# Fitting an antibody Fv to a Gp16 family phage-associated protein

The site on this Gp16 family phage-associated protein from Burkholderiaceae posed a mixed chemical problem. Its helices and loops placed small hydrophobic surfaces among arginines, lysines and exposed polar groups, and a binder that covers such groups must make up for the water it displaces.

Target sequence: MALKTLEEVRAEFDRCGVSVSSWAVKHGIPRNIVNGVLQGRLKGKRGHAHNAAVLLGLKDGVVNREEAREPDLCEVLPAREG

Starting Fv: VH: QVQLQESGPGLVKPSETLSLTCTVSGFSVSDYYWHWVRQAPGKGLEWLGVIYDLEYTEYNTPFTSRLTISVDTSKNQFSLKLSSVTAADTAVYYCARADDQVIDHWGQGTLVTVSS VL: EIVLTQSPDFQSVTPKEKVTITCRASQSVGRFLHWYQQKPDQSPKLLIKHASTLESGIPSRFSGSGSGTDFTLTINSLEAEDAATYYCQQNFDSPFTFGQGTKLEIK

Here is the predicted structure of the unmutated complex.
Amino acid sequence: MALKTLEEVRAEFDRCGVSVSSWAVKHGIPRNIVNGVLQGRLKGKRGHAHNAAVLLGLKDGVVNREEAREPDLCEVLPAREG
Amino acid sequence: QVQLQESGPGLVKPSETLSLTCTVSGFSVSDYYWHWVRQAPGKGLEWLGVIYDLEYTEYNTPFTSRLTISVDTSKNQFSLKLSSVTAADTAVYYCARADDQVIDHWGQGTLVTVSS
Amino acid sequence: EIVLTQSPDFQSVTPKEKVTITCRASQSVGRFLHWYQQKPDQSPKLLIKHASTLESGIPSRFSGSGSGTDFTLTINSLEAEDAATYYCQQNFDSPFTFGQGTKLEIK
């Protein structure tokens, strides 16, 4: 899977009509952390910033959360390959 | 054995810059997020700001033009500068550590009085 | 800015009684609501994180509940040492904010 750019991720929010706030609540990540990652100001090295970067497709990594593993940005299908 | 210790002048003249340092022991400043919080005498807690990843800062709205938070990794310290102080800035100032956004350790606090 | 409003501002309480303090957020903070205890002339101490998770070393008579906008701190059987001011705090969005505080005194 190719990593996304910040511009591509922002375009997905616009295309899906999903607010950063609702996405943050759904994934259990503070809104200011999601914004900081989307602005390129937070590196996403650990914790919530890391999880946000991975879930948004900006970083390759592992998320250890009970909640969903995939973005809810109007994804048509779980793009999971076997 | 883990400690946050505020240091700096207890008295600052109006219009000058309030400058405080928090010395961290037992942890690396690189591993956590760092906050400043203050409490005016007899009042509640007021969040001032945070520094993430050693350089990304967020400040409470009234302080965006006056507040600077910075980190010195070589000394394992982080600091606060608040410019153009008035009597309204008299407070106990706390430095604090956050583990992924949750403040879980506080310094002892240091009273700073702004007076002529 | 997310405003946190605590209730009551002040309560005089008899030991062994159950105490309930509420915190209402002006908009949803999910579970990003934390409770701190501050005894006179001391630094705040974390009691409960993420609405309901008791911090290590905190007595089990303390508990928390809620999500979204309405949160409650409960002290199930008040002890004399619990006389303090209690603050809720949200870290869902910047600026982070505290409630105005609830002072508990022993009757």

All structures and outcomes here were computed, and none was checked by experiment. Each mutant was built on the best design so far, called the template, and compared with it. Numbering runs sequentially along each chain, with no antibody scheme.

## Heavy-chain Y32T and light-chain F92M

Together, heavy-chain Y32T and light-chain F92M were predicted to be severely damaging. Heavy-chain Y32, in CDR-H1, had only grazed target R46. Light-chain F92, in CDR-L3, had lain against target A24, V25, P30 and R31 and shared a backbone hydrogen bond with R31. The mutant could not be placed reliably on the target. Trading that broad ring for a flexible methionine seemed the likelier cause, but neither replacement was tested alone.

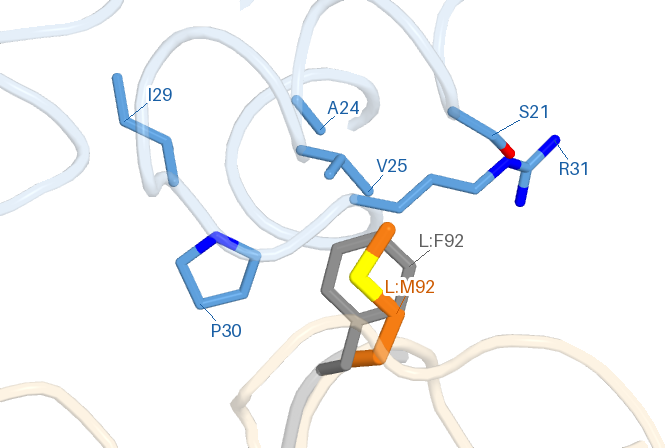
Light-chain F92M, with the old side chain gray, the new one orange and target residues, including A24, V25, P30 and R31, blue. The close-ups each come from a single predicted structure, whose polar contacts are dashed; some don't hold up in repeat predictions, and the text doesn't count them.

## Heavy-chain Y33F and light-chain F32N

The mutant carrying heavy-chain Y33F and light-chain F32N was predicted to be very harmful. The first replacement removed a hydroxyl from a CDR-H1 residue that scarcely reached target R46. The second put a small amide in CDR-L1, where a ring had covered target G28, I29, P30 and H48. No dependable complex emerged, plausibly because that nonpolar cover was gone, although the two effects could not be separated.

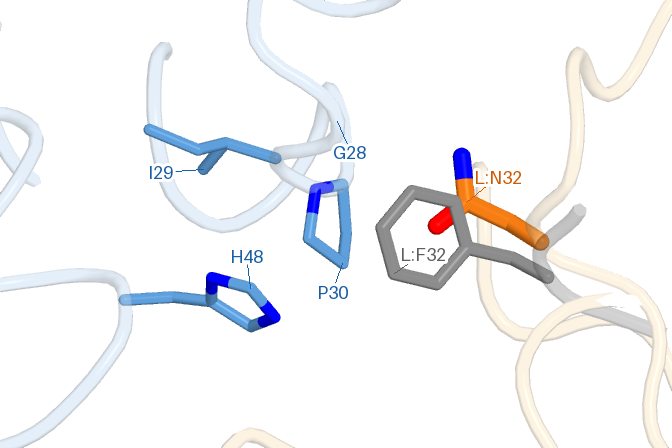
Light-chain F32N beside target G28, I29, P30 and H48.

## Heavy-chain D100F

In CDR-H3, heavy-chain D100F was predicted to be harmful. The aspartate had rested against target G47 and H48 and hydrogen-bonded to the H48 backbone. Phenylalanine is bulkier and its side chain cannot make that bond, which may explain the result, but the mutant's position was too uncertain to show new contacts.

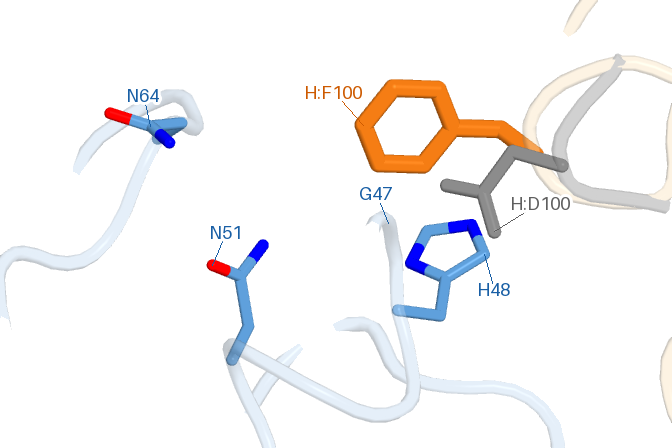
Heavy-chain D100F with target G47, H48, N51 and N64.

## Heavy-chain V29I

Heavy-chain V29I was predicted to be tolerated, with no real gain or loss. Neither valine nor the slightly larger isoleucine made a consistent target contact from this CDR-H1 position. The starting design remained the template.

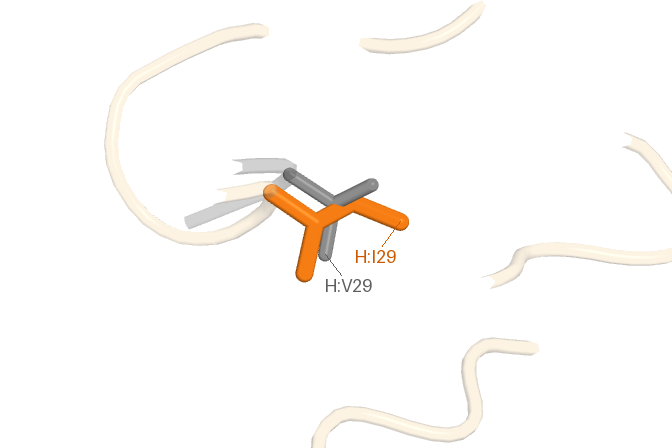
Heavy-chain V29I, with no target residue near enough to draw.

## Heavy-chain Q101N

Shortening a CDR-H3 amide through heavy-chain Q101N was predicted to be advantageous. Glutamine had touched target P30 and I33 and hydrogen-bonded to N32. Asparagine kept only the I33 contact, and a backbone hydrogen bond between heavy-chain S30 and target R46 also disappeared. These losses did not explain the gain, though the shorter side chain may have fitted more easily. This mutant became the template.

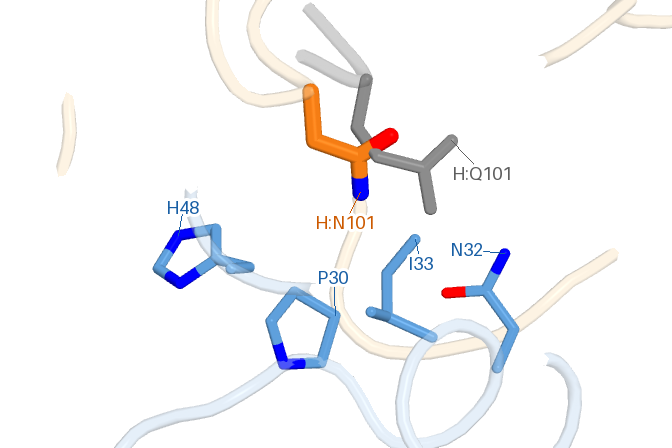
Heavy-chain Q101N among target P30, N32, I33 and H48.

## Heavy-chain Y33D and D53E

The paired heavy-chain replacements Y33D and D53E were predicted to be helpful. Where the tyrosine had merely brushed target R46 and A49, heavy-chain D33 formed a salt bridge with R46. In CDR-H2, heavy-chain D53 had hardly reached target L42 and K43. Glutamate, one methylene longer, settled against L42, K43 and K45 and hydrogen-bonded to the backbone of K43, G44 and K45. Heavy-chain Y32 also gained a backbone hydrogen bond to target R46.

Both carboxylates appeared to suit this basic loop, one pairing with a charge and the other accepting bonds from backbone amides. Their separate contributions were unresolved, and both entered the template.

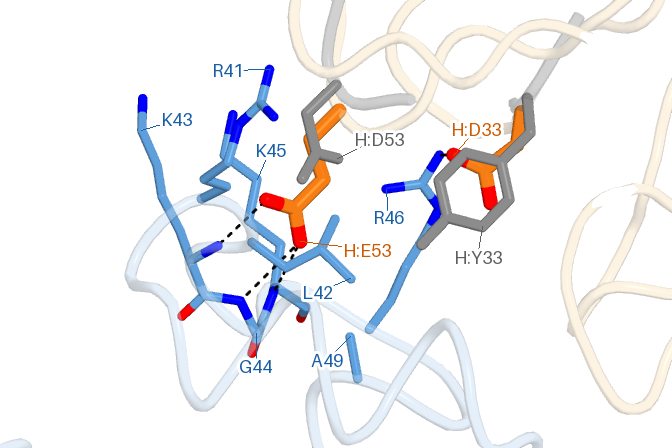
Heavy-chain Y33D and D53E with target R41 through R46 and A49.

## Light-chain S94D

Adding an acid to CDR-L3 with light-chain S94D was predicted to be damaging. Serine had sat against target N32, and aspartate kept that contact while adding a hydrogen bond. However, heavy-chain E58 lost its packing and hydrogen bond with N32, and light-chain D93 lost its bond to the N32 backbone. The new carboxylate probably competed with, or repelled, the acids already gathered there.

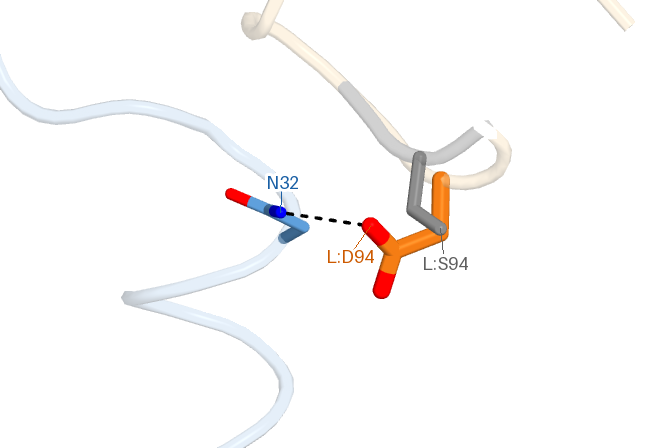
Light-chain S94D next to target N32.

## Heavy-chain E53W

Heavy-chain E53W was predicted to be highly damaging. The glutamate's three-residue hold on the target backbone, from K43 to K45, gave way to an indole leaning on R46. The salt bridges from heavy-chain D33 to target R46 and heavy-chain E55 to target K43 vanished, as did the backbone bond between heavy-chain Y32 and R46. Tryptophan cannot accept hydrogen bonds as a carboxylate does, and its bulk apparently unsettled its neighbors too.

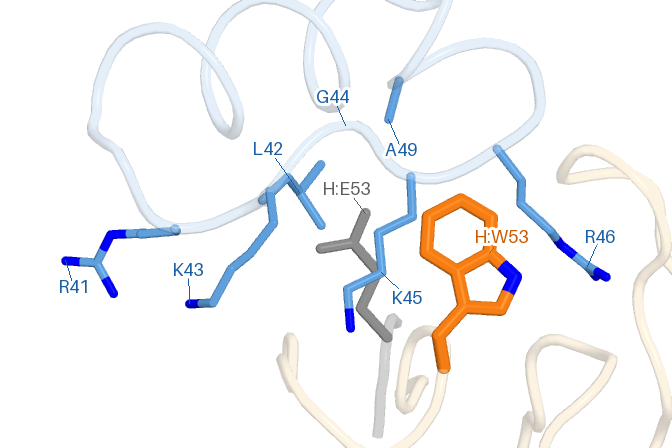
Heavy-chain E53W with target R41 through R46 and A49.

## Heavy-chain S30N

The CDR-H1 replacement heavy-chain S30N was predicted to be harmless but no improvement. Serine had made only glancing contact with target R46, whereas the mutant had a backbone hydrogen bond to it. An extra bond was evidently no guarantee of a better design, and the template kept serine.

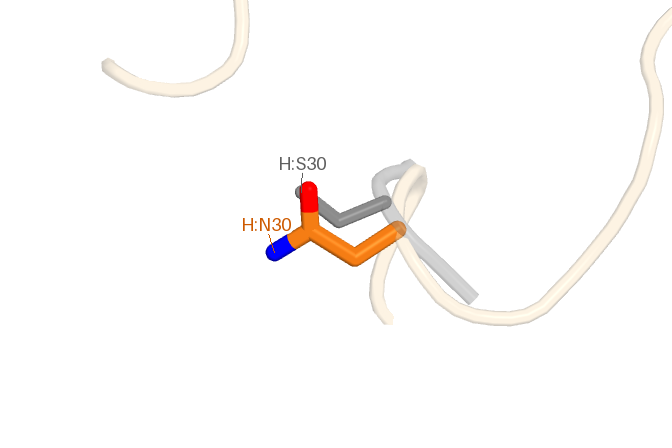
Heavy-chain S30N, with no target residue close enough to be shown.

## Light-chain D93S

Removing a CDR-L3 charge through light-chain D93S was predicted to be harmful. Aspartate had packed against target R31, formed a salt bridge with it and hydrogen-bonded to the N32 backbone. Serine managed only a hydrogen bond to R31, and light-chain S94 lost contact with target N32. A neutral hydroxyl seemed a poor substitute for an acid serving two target residues.

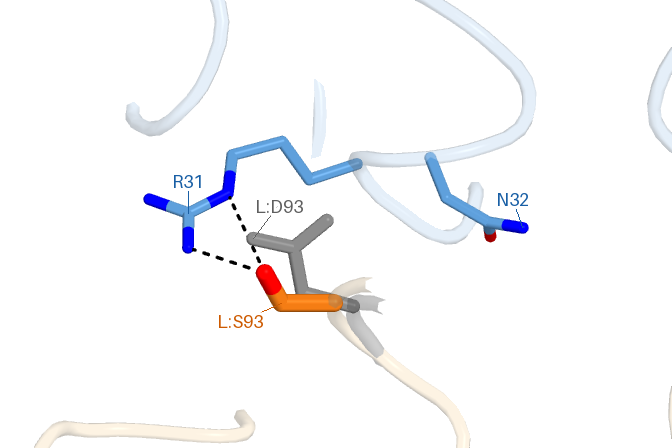
Light-chain D93S beside target R31 and N32.

## Heavy-chain N101F and light-chain S94D

Combining heavy-chain N101F with light-chain S94D was predicted to be severely harmful. The asparagine touched target P30 and I33 in this template, while phenylalanine lay against I33 and H48. Light-chain D94 again added a bond to target N32 as heavy-chain E58 lost its contacts there. Heavy-chain D100 gained a hydrogen bond to target H48, but light-chain F92 slipped off A24. The pair fared worse than light-chain S94D alone, suggesting that the ring carried its own cost.

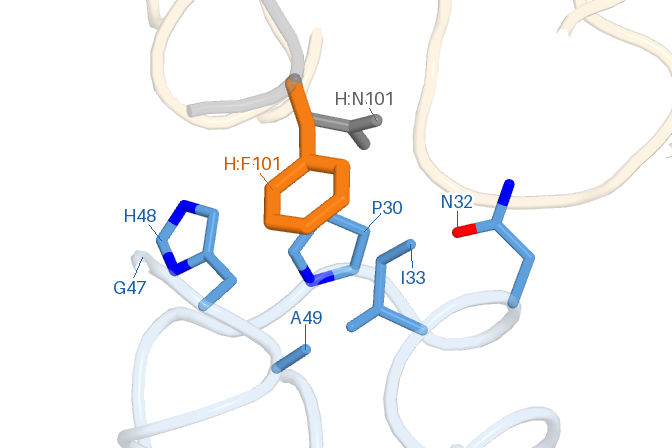
Heavy-chain N101F amid target residues including P30, N32, I33 and H48.

## Light-chain N91V

Light-chain N91V, in CDR-L3, was predicted to be advantageous. Both asparagine and valine only skimmed target P30 and N32, so direct contact offered no explanation. Elsewhere, heavy-chain D100 gained packing against target G47 and heavy-chain N101 gained a hydrogen bond to target N32, while light-chain S94 lost its N32 contact. The branched, nonpolar valine may have helped seat CDR-H3. It was carried into the template.

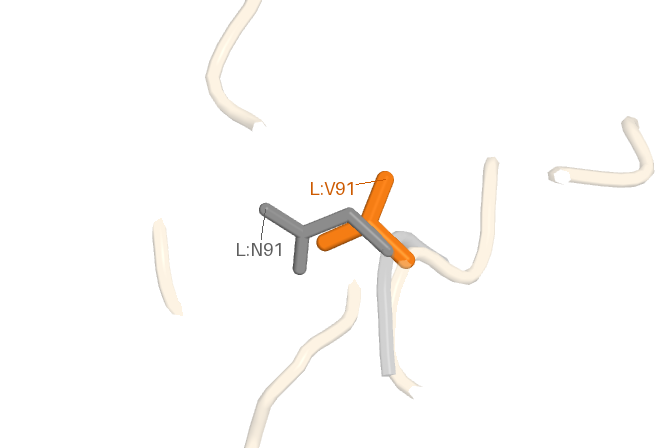
Light-chain N91V, with no target residue within drawing range.

## Heavy-chain E53D and light-chain F32N

Heavy-chain E53D with light-chain F32N was predicted to be damaging. The shorter acid retained packing and a backbone bond at target K43 but no longer engaged L42, G44 or K45. The light-chain asparagine just grazed target P30, where phenylalanine had covered G28 through P30. Heavy-chain Y32 also lost its backbone bond to target R46. Lost reach at either position could have contributed.

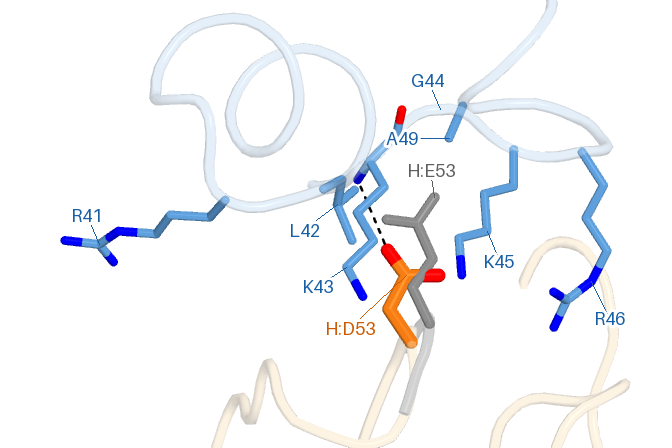
Heavy-chain E53D alongside target R41 through R46 and A49.

## Heavy-chain N101G and light-chain F32N

The pairing of heavy-chain N101G and light-chain F32N was predicted to be very damaging. Glycine gave up the hydrogen bond to target N32 and made no lasting contact, perhaps loosening CDR-H3 as well. The light-chain replacement exchanged packing across target G28 through P30 for faint contact with P30 and H48. A backbone bond between light-chain F92 and target N32 also went. The blame could not be divided between the replacements.

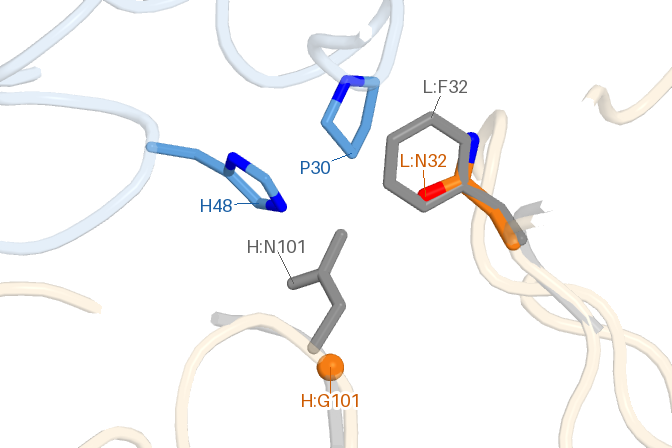
Light-chain F32N and heavy-chain N101G near target P30 and H48, with the old binder overlaid on the new pose.

## Heavy-chain N101Y

On its own, heavy-chain N101Y was predicted to be highly harmful. Like phenylalanine before it, tyrosine lay against target I33 and H48. Target N32 lost both its hydrogen bond with heavy-chain N101 and its backbone bond with light-chain F92. The ring was probably too large for this space, and its new packing did not compensate.

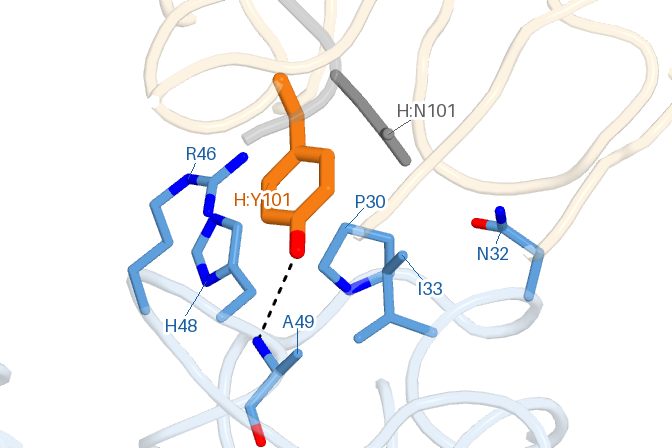
Heavy-chain N101Y among target residues including P30, N32, I33 and H48.

## The best design and what the target favored

The best design carried heavy-chain Y33D, D53E and Q101N with light-chain N91V. It was predicted to be far better than the start, and its interface was modelled with confidence.

Final Fv: VH: QVQLQESGPGLVKPSETLSLTCTVSGFSVSDYDWHWVRQAPGKGLEWLGVIYELEYTEYNTPFTSRLTISVDTSKNQFSLKLSSVTAADTAVYYCARADDNVIDHWGQGTLVTVSS VL: EIVLTQSPDFQSVTPKEKVTITCRASQSVGRFLHWYQQKPDQSPKLLIKHASTLESGIPSRFSGSGSGTDFTLTINSLEAEDAATYYCQQVFDSPFTFGQGTKLEIK

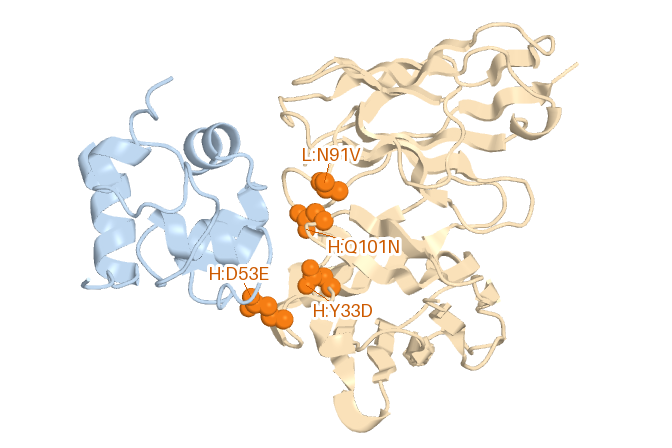
The whole final complex, with the target pale blue, the binder pale orange and side chains that differ from the start as orange spheres.

The predictions favored precisely placed acids: aspartates at heavy-chain 33 and light-chain 93 for target R46 and R31, a glutamate at heavy-chain 53 long enough to span the K43 to K45 backbone, and an aspartate at heavy-chain 100 for the H48 backbone. They also favored keeping phenylalanines at light-chain 32 and 92 over the patch around target P30, although those were only ever replaced alongside other residues.

Near target N32, which heavy-chain Y52 and E58 and light-chain F96 also contacted, the predictions preferred a compact asparagine at heavy-chain 101 and a valine at light-chain 91. They argued against aromatic rings at heavy-chain 53, 100 or 101, and against another acid at light-chain 94, where a new hydrogen bond came at the expense of existing ones.